Side-chain recognition between a minibinder and an archaeal Roadblock/LAMTOR2 protein

The starting design was a 65-residue minibinder that laid two helices against its target, a Roadblock/LAMTOR2 domain-containing protein from Archaea. All structures and binding effects described here were predicted by evaluating computer-built interfaces, and none was measured.

Target sequence: MKPFFQEFCDKVITLDKSIRFAGIADEDGKLMATAERKGLKPLLNPEERAQYAITAATRQYTRLRWEYLLGRINYAMSHYAKLIRATIPIADENSRLSYVLLLSFDVDGENVHNVIMKKIIPLVRKNMGKFLEEHTRTNP

Starting design: HLSDKKLQQIYINLVGGYNLTYKLINSGKPSKEDAEQLYFEAEEIKQDIIDEAIYLESKGIKVPS

Computed backbone of the complex, before any changes:
Amino acid sequence: MKPFFQEFCDKVITLDKSIRFAGIADEDGKLMATAERKGLKPLLNPEERAQYAITAATRQYTRLRWEYLLGRINYAMSHYAKLIRATIPIADENSRLSYVLLLSFDVDGENVHNVIMKKIIPLVRKNMGKFLEEHTRTNP
Amino acid sequence: HLSDKKLQQIYINLVGGYNLTYKLINSGKPSKEDAEQLYFEAEEIKQDIIDEAIYLESKGIKVPS
């Protein structure tokens, strides 16, 4: 039983009504936990979700290379006709990726930028120590 | 500092993501608007692939086939 990642995803889902999905993948794209808005049918089947997580985690590496110049990445976003997706890298002070938070929002969600910046990112940063502790425990 | 093997795996995974994106586009499941967004994402991934190849070469690491 793995409480931290699942508890984190469950919490993220409660932060705003526009949030459809929250997931945590490690630096190789392995899904550690997921949470979905109740009553919502996922748009991706499990294989599609797993493949998306690998791509999403992998794309963080090229983005993180720019942090030395541009500062810490907050998020990246893709806006589709049916939903908005976002990713937040969870990296240490040397820009080394440990996890990525995967998010989906209603396409008509108001102020998705503010939900991410004012609600989700503060929760990620508050839990940074725990994320890095979990990563160290599983990658001595 | 990532290992050479990990840097090469990043390249391989980016190519995989690019191919997956086109597989989805070609499936006929996405709407026209969603397909346009997927084309943009594929182009972003292609640029990431190019950047990773340049990075590998700058480090003297063989770019995977």

The binder's first helix ran along a target helix, setting Ile10, Asn13, Leu14 and Leu20 against the target's Gln51, Ile54, Thr58, Arg59 and Tyr61. Its second helix presented a largely acidic face, with Asp34 and Glu41 beside target Tyr80, Glu44 and Asp48 paired with target Arg59, and Glu52 paired with target Arg65. Two binder lysines, Lys6 and Lys29, added further salt bridges. Each candidate was made from the best design so far, the incumbent, and compared with it.

1. The first candidate combined D48E and E52M in the second helix. Binder Asp48 had formed a salt bridge with target Arg59 and a hydrogen bond to target Thr62, while Glu52 had paired with target Arg65. The predicted effect on binding was a probable wash. The longer glutamate kept the Arg59 bridge but lost the hydrogen bond, and the methionine only grazed Thr62. Binder Ile10 and Asn13 also lost some packing. The Arg65 bridge seemed dispensable, although one swap could have offset the other. Neither was kept.

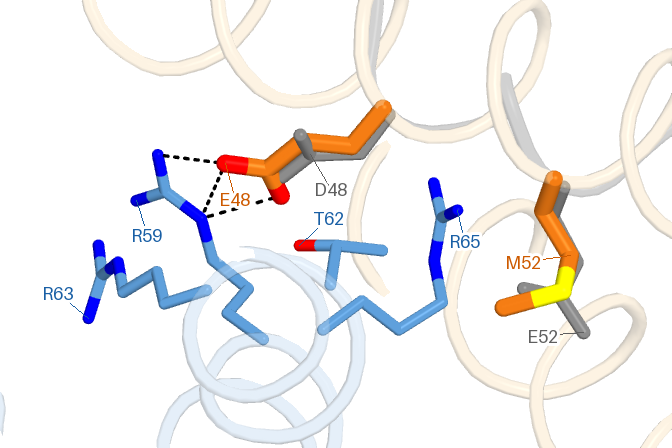
D48E and E52M beside target Arg59, Thr62, Arg63 and Arg65, with old side chains in gray, new ones in orange and target residues in blue. In every panel, a dashed line is a polar contact in that particular model; the text goes by what most predictions agree on, which may be fewer bonds.

2. Y55F removed the hydroxyl from a second-helix tyrosine that lay against target Arg65. In this mutant, predicted binding was preserved, and the incumbent stood. Phenylalanine rested on the same arginine, and a salt bridge appeared between binder Glu41 and target Arg85. The aromatic ring, which the two residues share, was probably all that the Arg65 contact required.

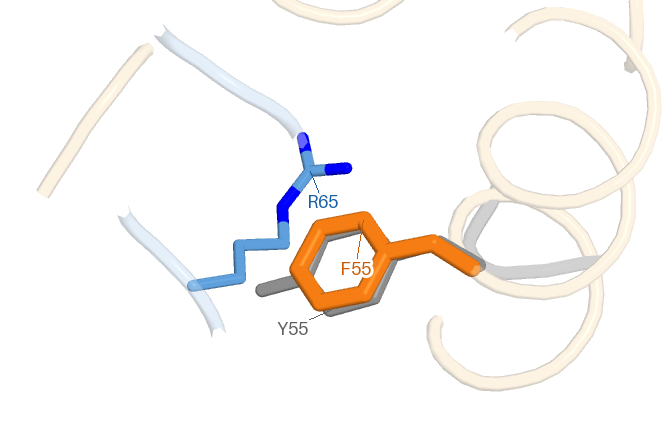
Y55F beside target Arg65.

3. I45Q put an amide in place of the second-helix isoleucine that leaned on target Arg59. With this swap, the binder was predicted to end up binding worse. The complex could not be modelled reliably, so the glutamine's contacts were unknown. Arginine has a hydrocarbon stem beneath its charged tip, and a nonpolar neighbor may have covered that stem better than a polar one.

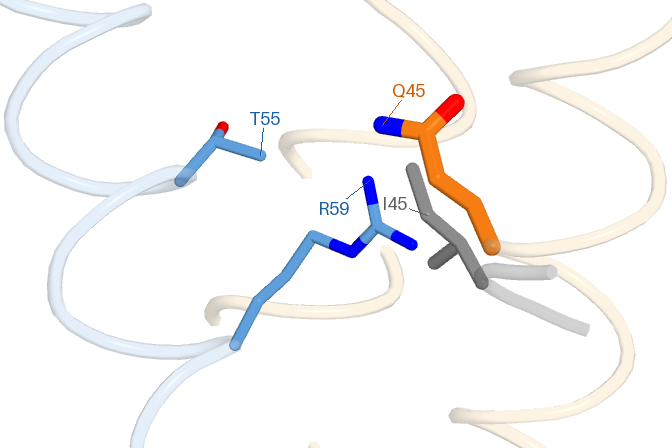
I45Q with target Thr55 and Arg59.

4. L20F exchanged a first-helix leucine, which touched target Gln51, for an aromatic residue. The calculation flagged a possible affinity gain, and a large one. Phe20 retained the Gln51 contact and also reached target Glu48, suggesting that a broad, flat ring covered this stretch of the target helix more fully than leucine had. The candidate became the incumbent.

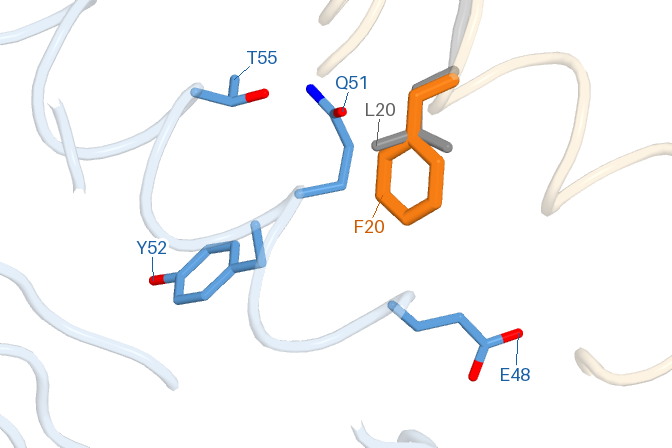
L20F among target Glu48, Gln51, Tyr52 and Thr55.

5. K6N replaced the first-helix lysine that paired with target Asp28 and lay along target Tyr61. Following this swap, the binder was expected to hold the target more weakly. Asn6 made no lasting contact with it. Lysine had offered both a positive charge for the carboxylate and a long chain for the ring, and the short, neutral asparagine apparently could stand in for neither.

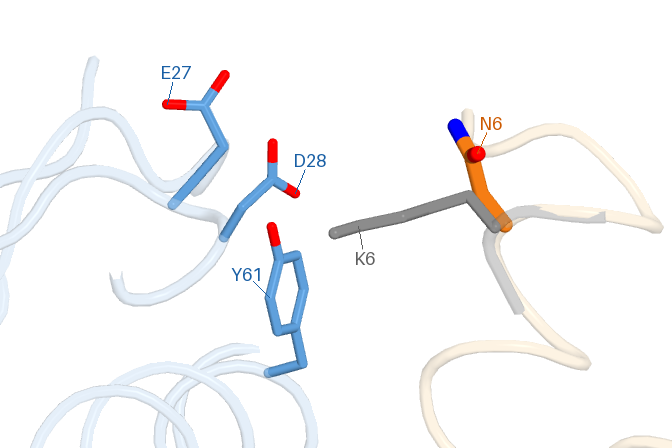
K6N with target Glu27, Asp28 and Tyr61.

6. I45W placed tryptophan at the second-helix site where isoleucine met target Arg59. When it was tried, modelled binding dropped sharply, and no dependable arrangement of the two chains emerged. Taken with the glutamine result, this suggested that hydrophobic character alone was insufficient and that the site had little room for an indole ring.

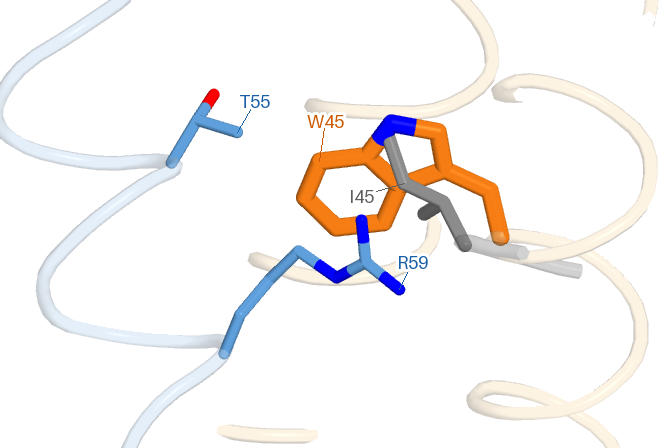
I45W with target Thr55 and Arg59.

7. E41S shortened a second-helix glutamate that hydrogen-bonded to target Ser78 and Tyr80 and also rested against that tyrosine. The prediction was a probable impairment of binding. Serine kept only the hydrogen bond to Tyr80. Nearby, binder Asp34 traded its packing against target Tyr80 for target Lys82, and binder Gln37 parted from target His79. Glutamate's reach and two oxygens probably let it engage both target hydroxyls and steady the surrounding patch.

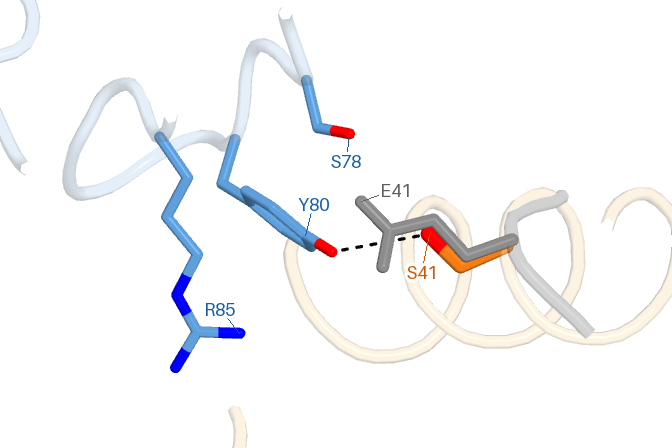
E41S with target Ser78, Tyr80 and Arg85.

8. E52Q neutralized the second-helix glutamate that formed a salt bridge with target Arg65, leaving its shape nearly unchanged. The mutant's computed binding was enhanced. Gln52 held the arginine through a hydrogen bond, although binder Gln37 lost touch with target His79. An exposed salt bridge often yields little net energy, and the amide may have kept a useful contact while easing repulsion along an acidic helix. This agreed with the earlier tolerance of methionine in a paired swap. E52Q joined L20F in the incumbent.

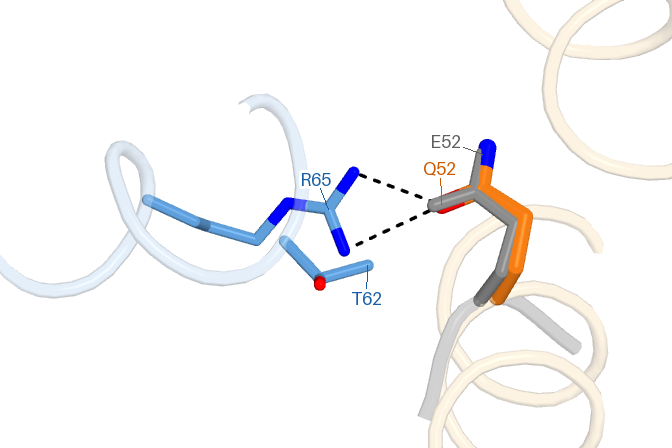
E52Q beside target Thr62 and Arg65.

9. G17L added a side chain in the first helix, where glycine had only brushed target Gln51 and Thr55. As for this candidate, it ended up binding far worse in the prediction, and its placement on the target was uncertain. Glycine's small size probably allowed the two helices to approach closely, in which case leucine would have wedged them apart. A residue with almost no contacts could thus still matter to the fit.

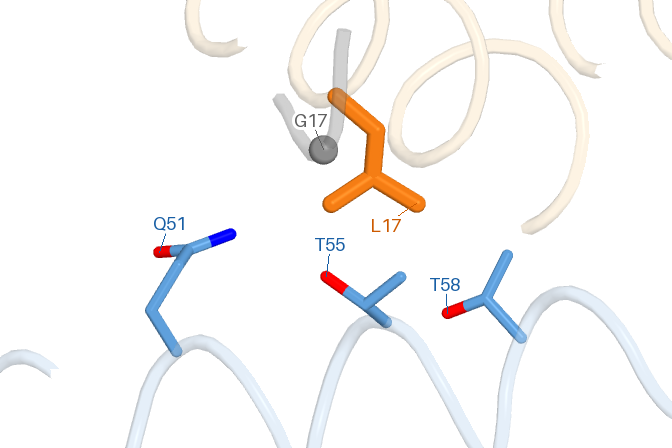
G17L with target Gln51, Thr55 and Thr58.

10. L2Y and N26D came together. Leu2, in the binder's opening loop, had touched target Tyr61, whereas Asn26, in the first helix, had no regular partner on the target. The pair was flagged for a possible gain in predicted affinity. Tyr2 kept the Tyr61 contact, lay against target Arg96 and hydrogen-bonded to the backbone of target Leu97, while Asp26 remained unengaged. Elsewhere, binder Lys6 gained a hydrogen bond to Tyr61, and binder Phe20 and Leu24 met target Tyr52 and Leu44, respectively. Tyrosine's ring and hydroxyl offered a plausible explanation, but neither swap was tested alone, so the credit remained shared. Both were carried forward.

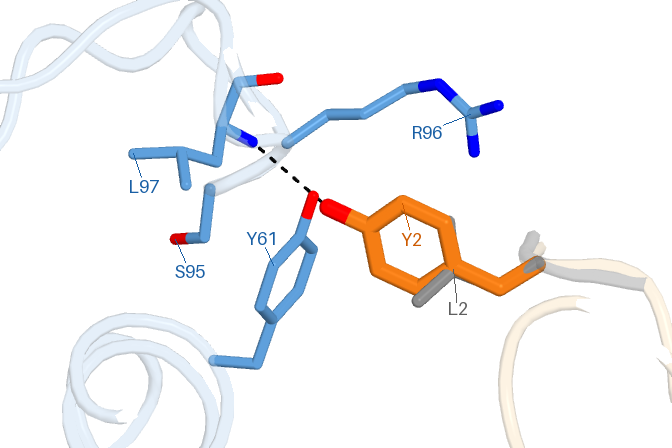
L2Y among target Tyr61, Ser95, Arg96 and Leu97.

11. I45V trimmed one carbon from the binder isoleucine beside target Arg59. After the swap, the modelled binder bound more weakly. Valine still touched the arginine, but the contacts of binder Phe20 with target Tyr52 and binder Leu24 with target Leu44 disappeared. Since polar, larger and smaller replacements had all fared worse, isoleucine seemed to supply the particular nonpolar volume that seated the binder.

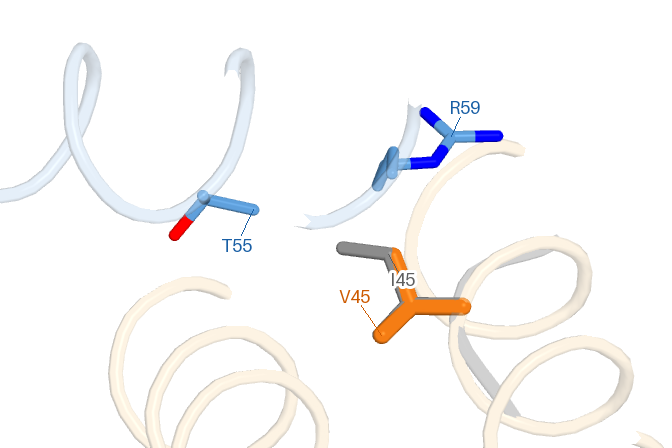
I45V with target Thr55 and Arg59.

12. I10D introduced a carboxylate where the first helix pressed an isoleucine against target Thr58 and Tyr61. With this tried, binding fell steeply, according to the model. Asp10 touched both residues, and binder Asn13 gained a hydrogen bond to Thr58. However, binder Lys6 and Asp48 lost their hydrogen bonds to target Tyr61 and Thr62, and binder Asp34 lost its packing with target Ala81. The likely cost lay in stripping water from a charge that found no opposite charge to pair with.

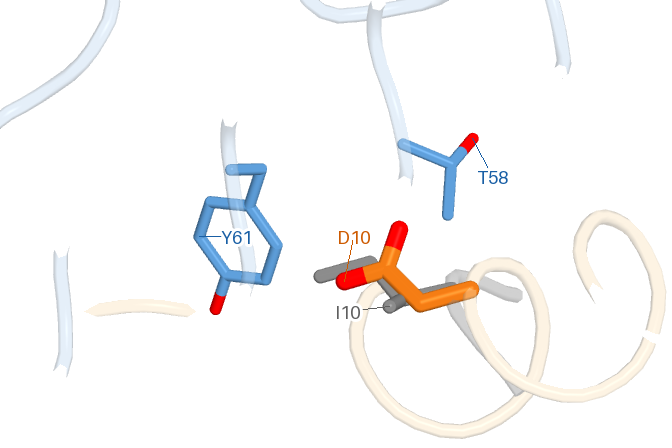
I10D beside target Thr58 and Tyr61.

13. D34E lengthened a second-helix aspartate that nestled against target Tyr80 and Ala81 and hydrogen-bonded to the latter's backbone. The computed verdict on binding was a probable impairment. Glu34 left those partners for a salt bridge with target Lys82. Binder Leu38 lost target Tyr80, binder Glu41 lost its bond to target Ser78, and binder Phe20 lost target Tyr52. A flexible ion pair was apparently poor compensation for the close fit of the shorter acid.

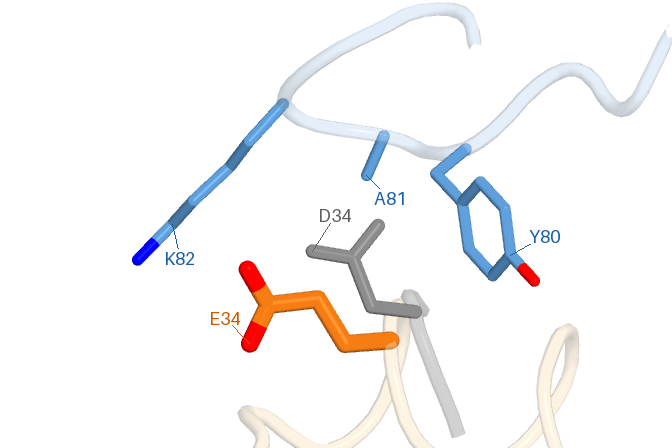
D34E with target Tyr80, Ala81 and Lys82.

14. L7E and V15N made two nonpolar first-helix positions polar. Neither Leu7 nor Val15 had been in steady contact with the target. The double mutant's predicted binding was greatly diminished, and no trustworthy bound structure was obtained. Interface contacts did not explain the loss. One or both residues may have supported the binder's own fold, but their effects could not be separated.

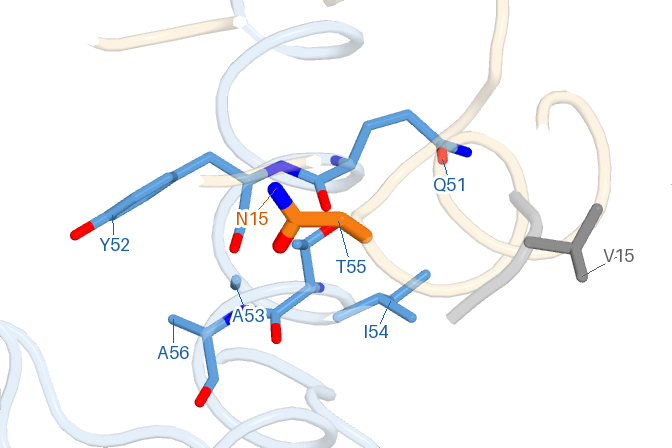
V15N, with the variant laid onto the earlier design's pose, near target Gln51, Tyr52, Ala53, Ile54, Thr55 and Ala56.

15. D48S removed the second-helix carboxylate that paired with target Arg59 and hydrogen-bonded to target Thr62. In this case the binder was predicted to bind about as well as before, and the incumbent stayed. Serine merely skimmed Thr62, and binder Glu41 lost its hydrogen bond to target Tyr80. Together with the earlier tolerance of glutamate, this implied that Asp48 contributed less than its contacts suggested, perhaps because binder Glu44 also served Arg59.

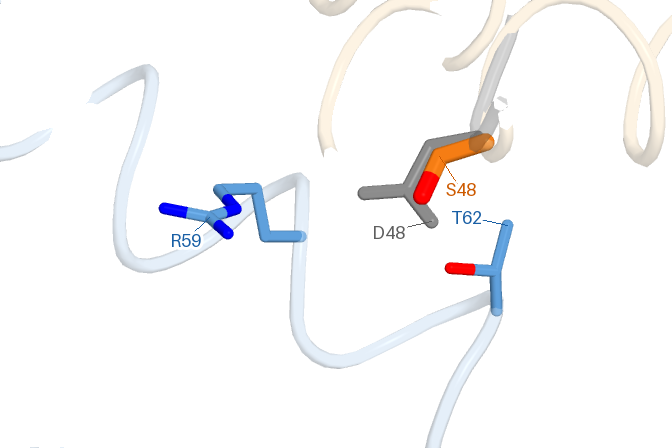
D48S beside target Arg59 and Thr62.

16. E44D shortened the other second-helix acid that formed a salt bridge with target Arg59. The model signalled a possible loss of affinity. Asp44 scarcely reached the arginine, and binder Phe20 and Leu24 came away from target Tyr52 and Leu44. Because the charge was unchanged, the likely requirement was enough length to deliver the carboxylate to its partner.

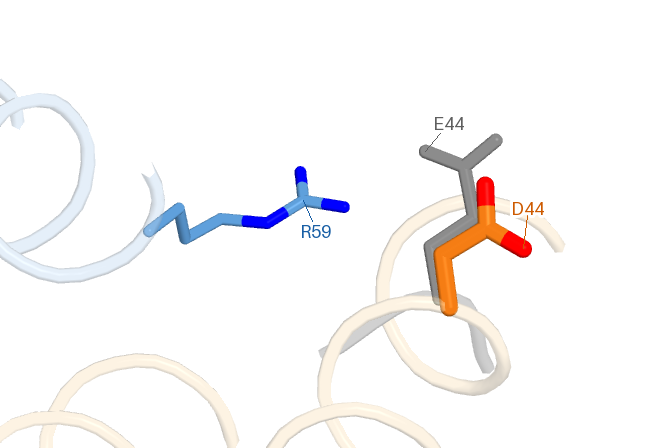
E44D beside target Arg59.

17. F20L restored the original leucine in the first helix, where phenylalanine now touched target Glu48, Gln51 and Tyr52. Following the reversal, predicted binding was weaker. Leucine reached only Gln51, and binder Leu24 lost target Leu44. The ring's wider coverage therefore appeared to remain useful after the intervening swaps.

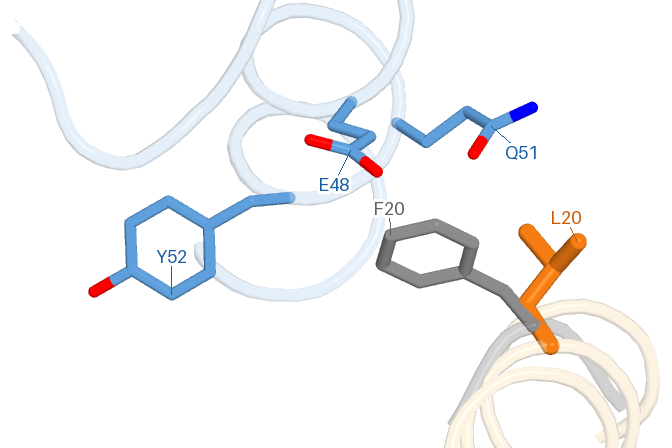
F20L with target Glu48, Gln51 and Tyr52.

18. E33Y put an aromatic ring in place of a second-helix glutamate that rested on target Ala81. On trying it, the model showed a drop in binding. Tyr33 touched both Ala81 and target Tyr80, and no contact was lost elsewhere, so the contacts left the result unexplained. Added packing was no guarantee of a better prediction.

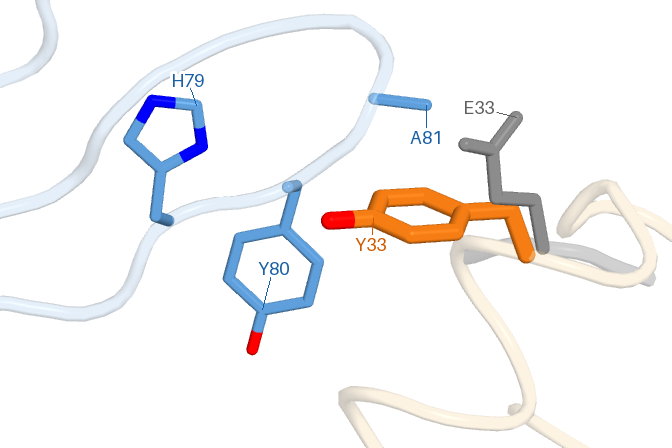
E33Y with target His79, Tyr80 and Ala81.

19. K29I replaced the lysine in the loop between the binder's helices, which had formed a salt bridge with target Glu48. The predicted consequence for binding was a probable impairment. Isoleucine found no stable partner, and binder Phe20 and Leu24 lost their contacts with target Tyr52 and Leu44. The ion pair may have tethered the loop and helped hold the neighboring end of the first helix against the target.

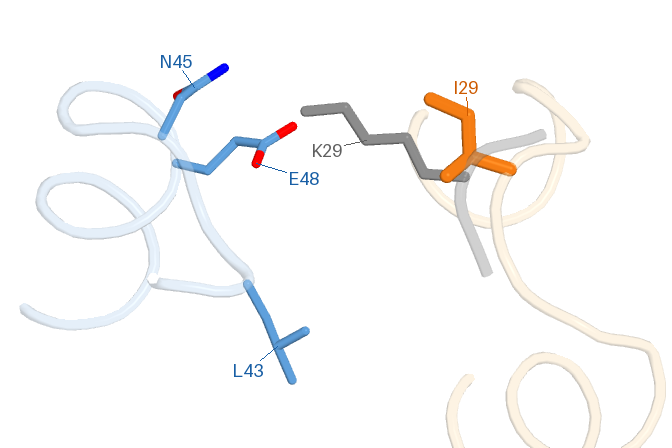
K29I with target Leu43, Asn45 and Glu48.

The best design overall was candidate 10, which carried L2Y, L20F, N26D and E52Q. It was predicted to bind far better than the starting design, and its interface was modelled with confidence.

Final design: HYSDKKLQQIYINLVGGYNFTYKLIDSGKPSKEDAEQLYFEAEEIKQDIIDQAIYLESKGIKVPS

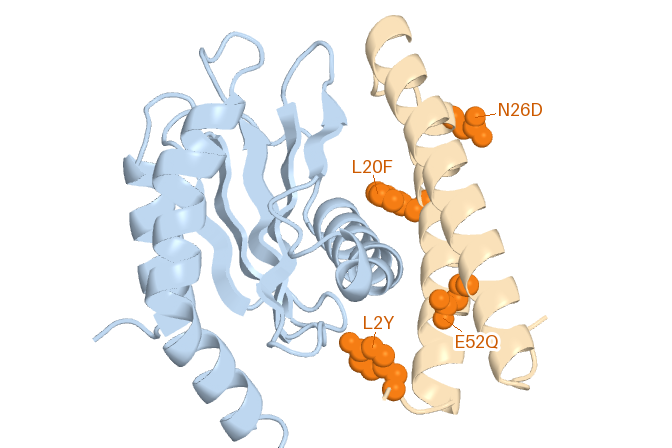
The whole final complex, with the target in pale blue, the binder in pale orange and the side chains that differ from the start as orange spheres.

Along the target helix, the predictions favored closely fitted nonpolar residues on the binder: isoleucine at position 10 against target Thr58 and Tyr61, glycine at 17, phenylalanine at 20 across target Glu48, Gln51 and Tyr52, and isoleucine at 45 against target Arg59. Binder Tyr2 was favored in combination with Asp26, as was keeping the nonpolar pair Leu7 and Val15.

Among the binder's polar residues, reach appeared to matter alongside charge. The predictions favored lysines at 6 and 29 for target Asp28 and Glu48, a short acid at 34 for the backbone of target Ala81, a long acid at 41 for target Ser78 and Tyr80, another at 44 for target Arg59, and a neutral amide at 52 for target Arg65. Binder positions 48 and 55 tolerated the swaps tried, whereas tyrosine at 33 was disfavored. The predictions weighed most heavily against added bulk at 17 or 45, a negative charge at 10, and polar residues at 7 and 15 together.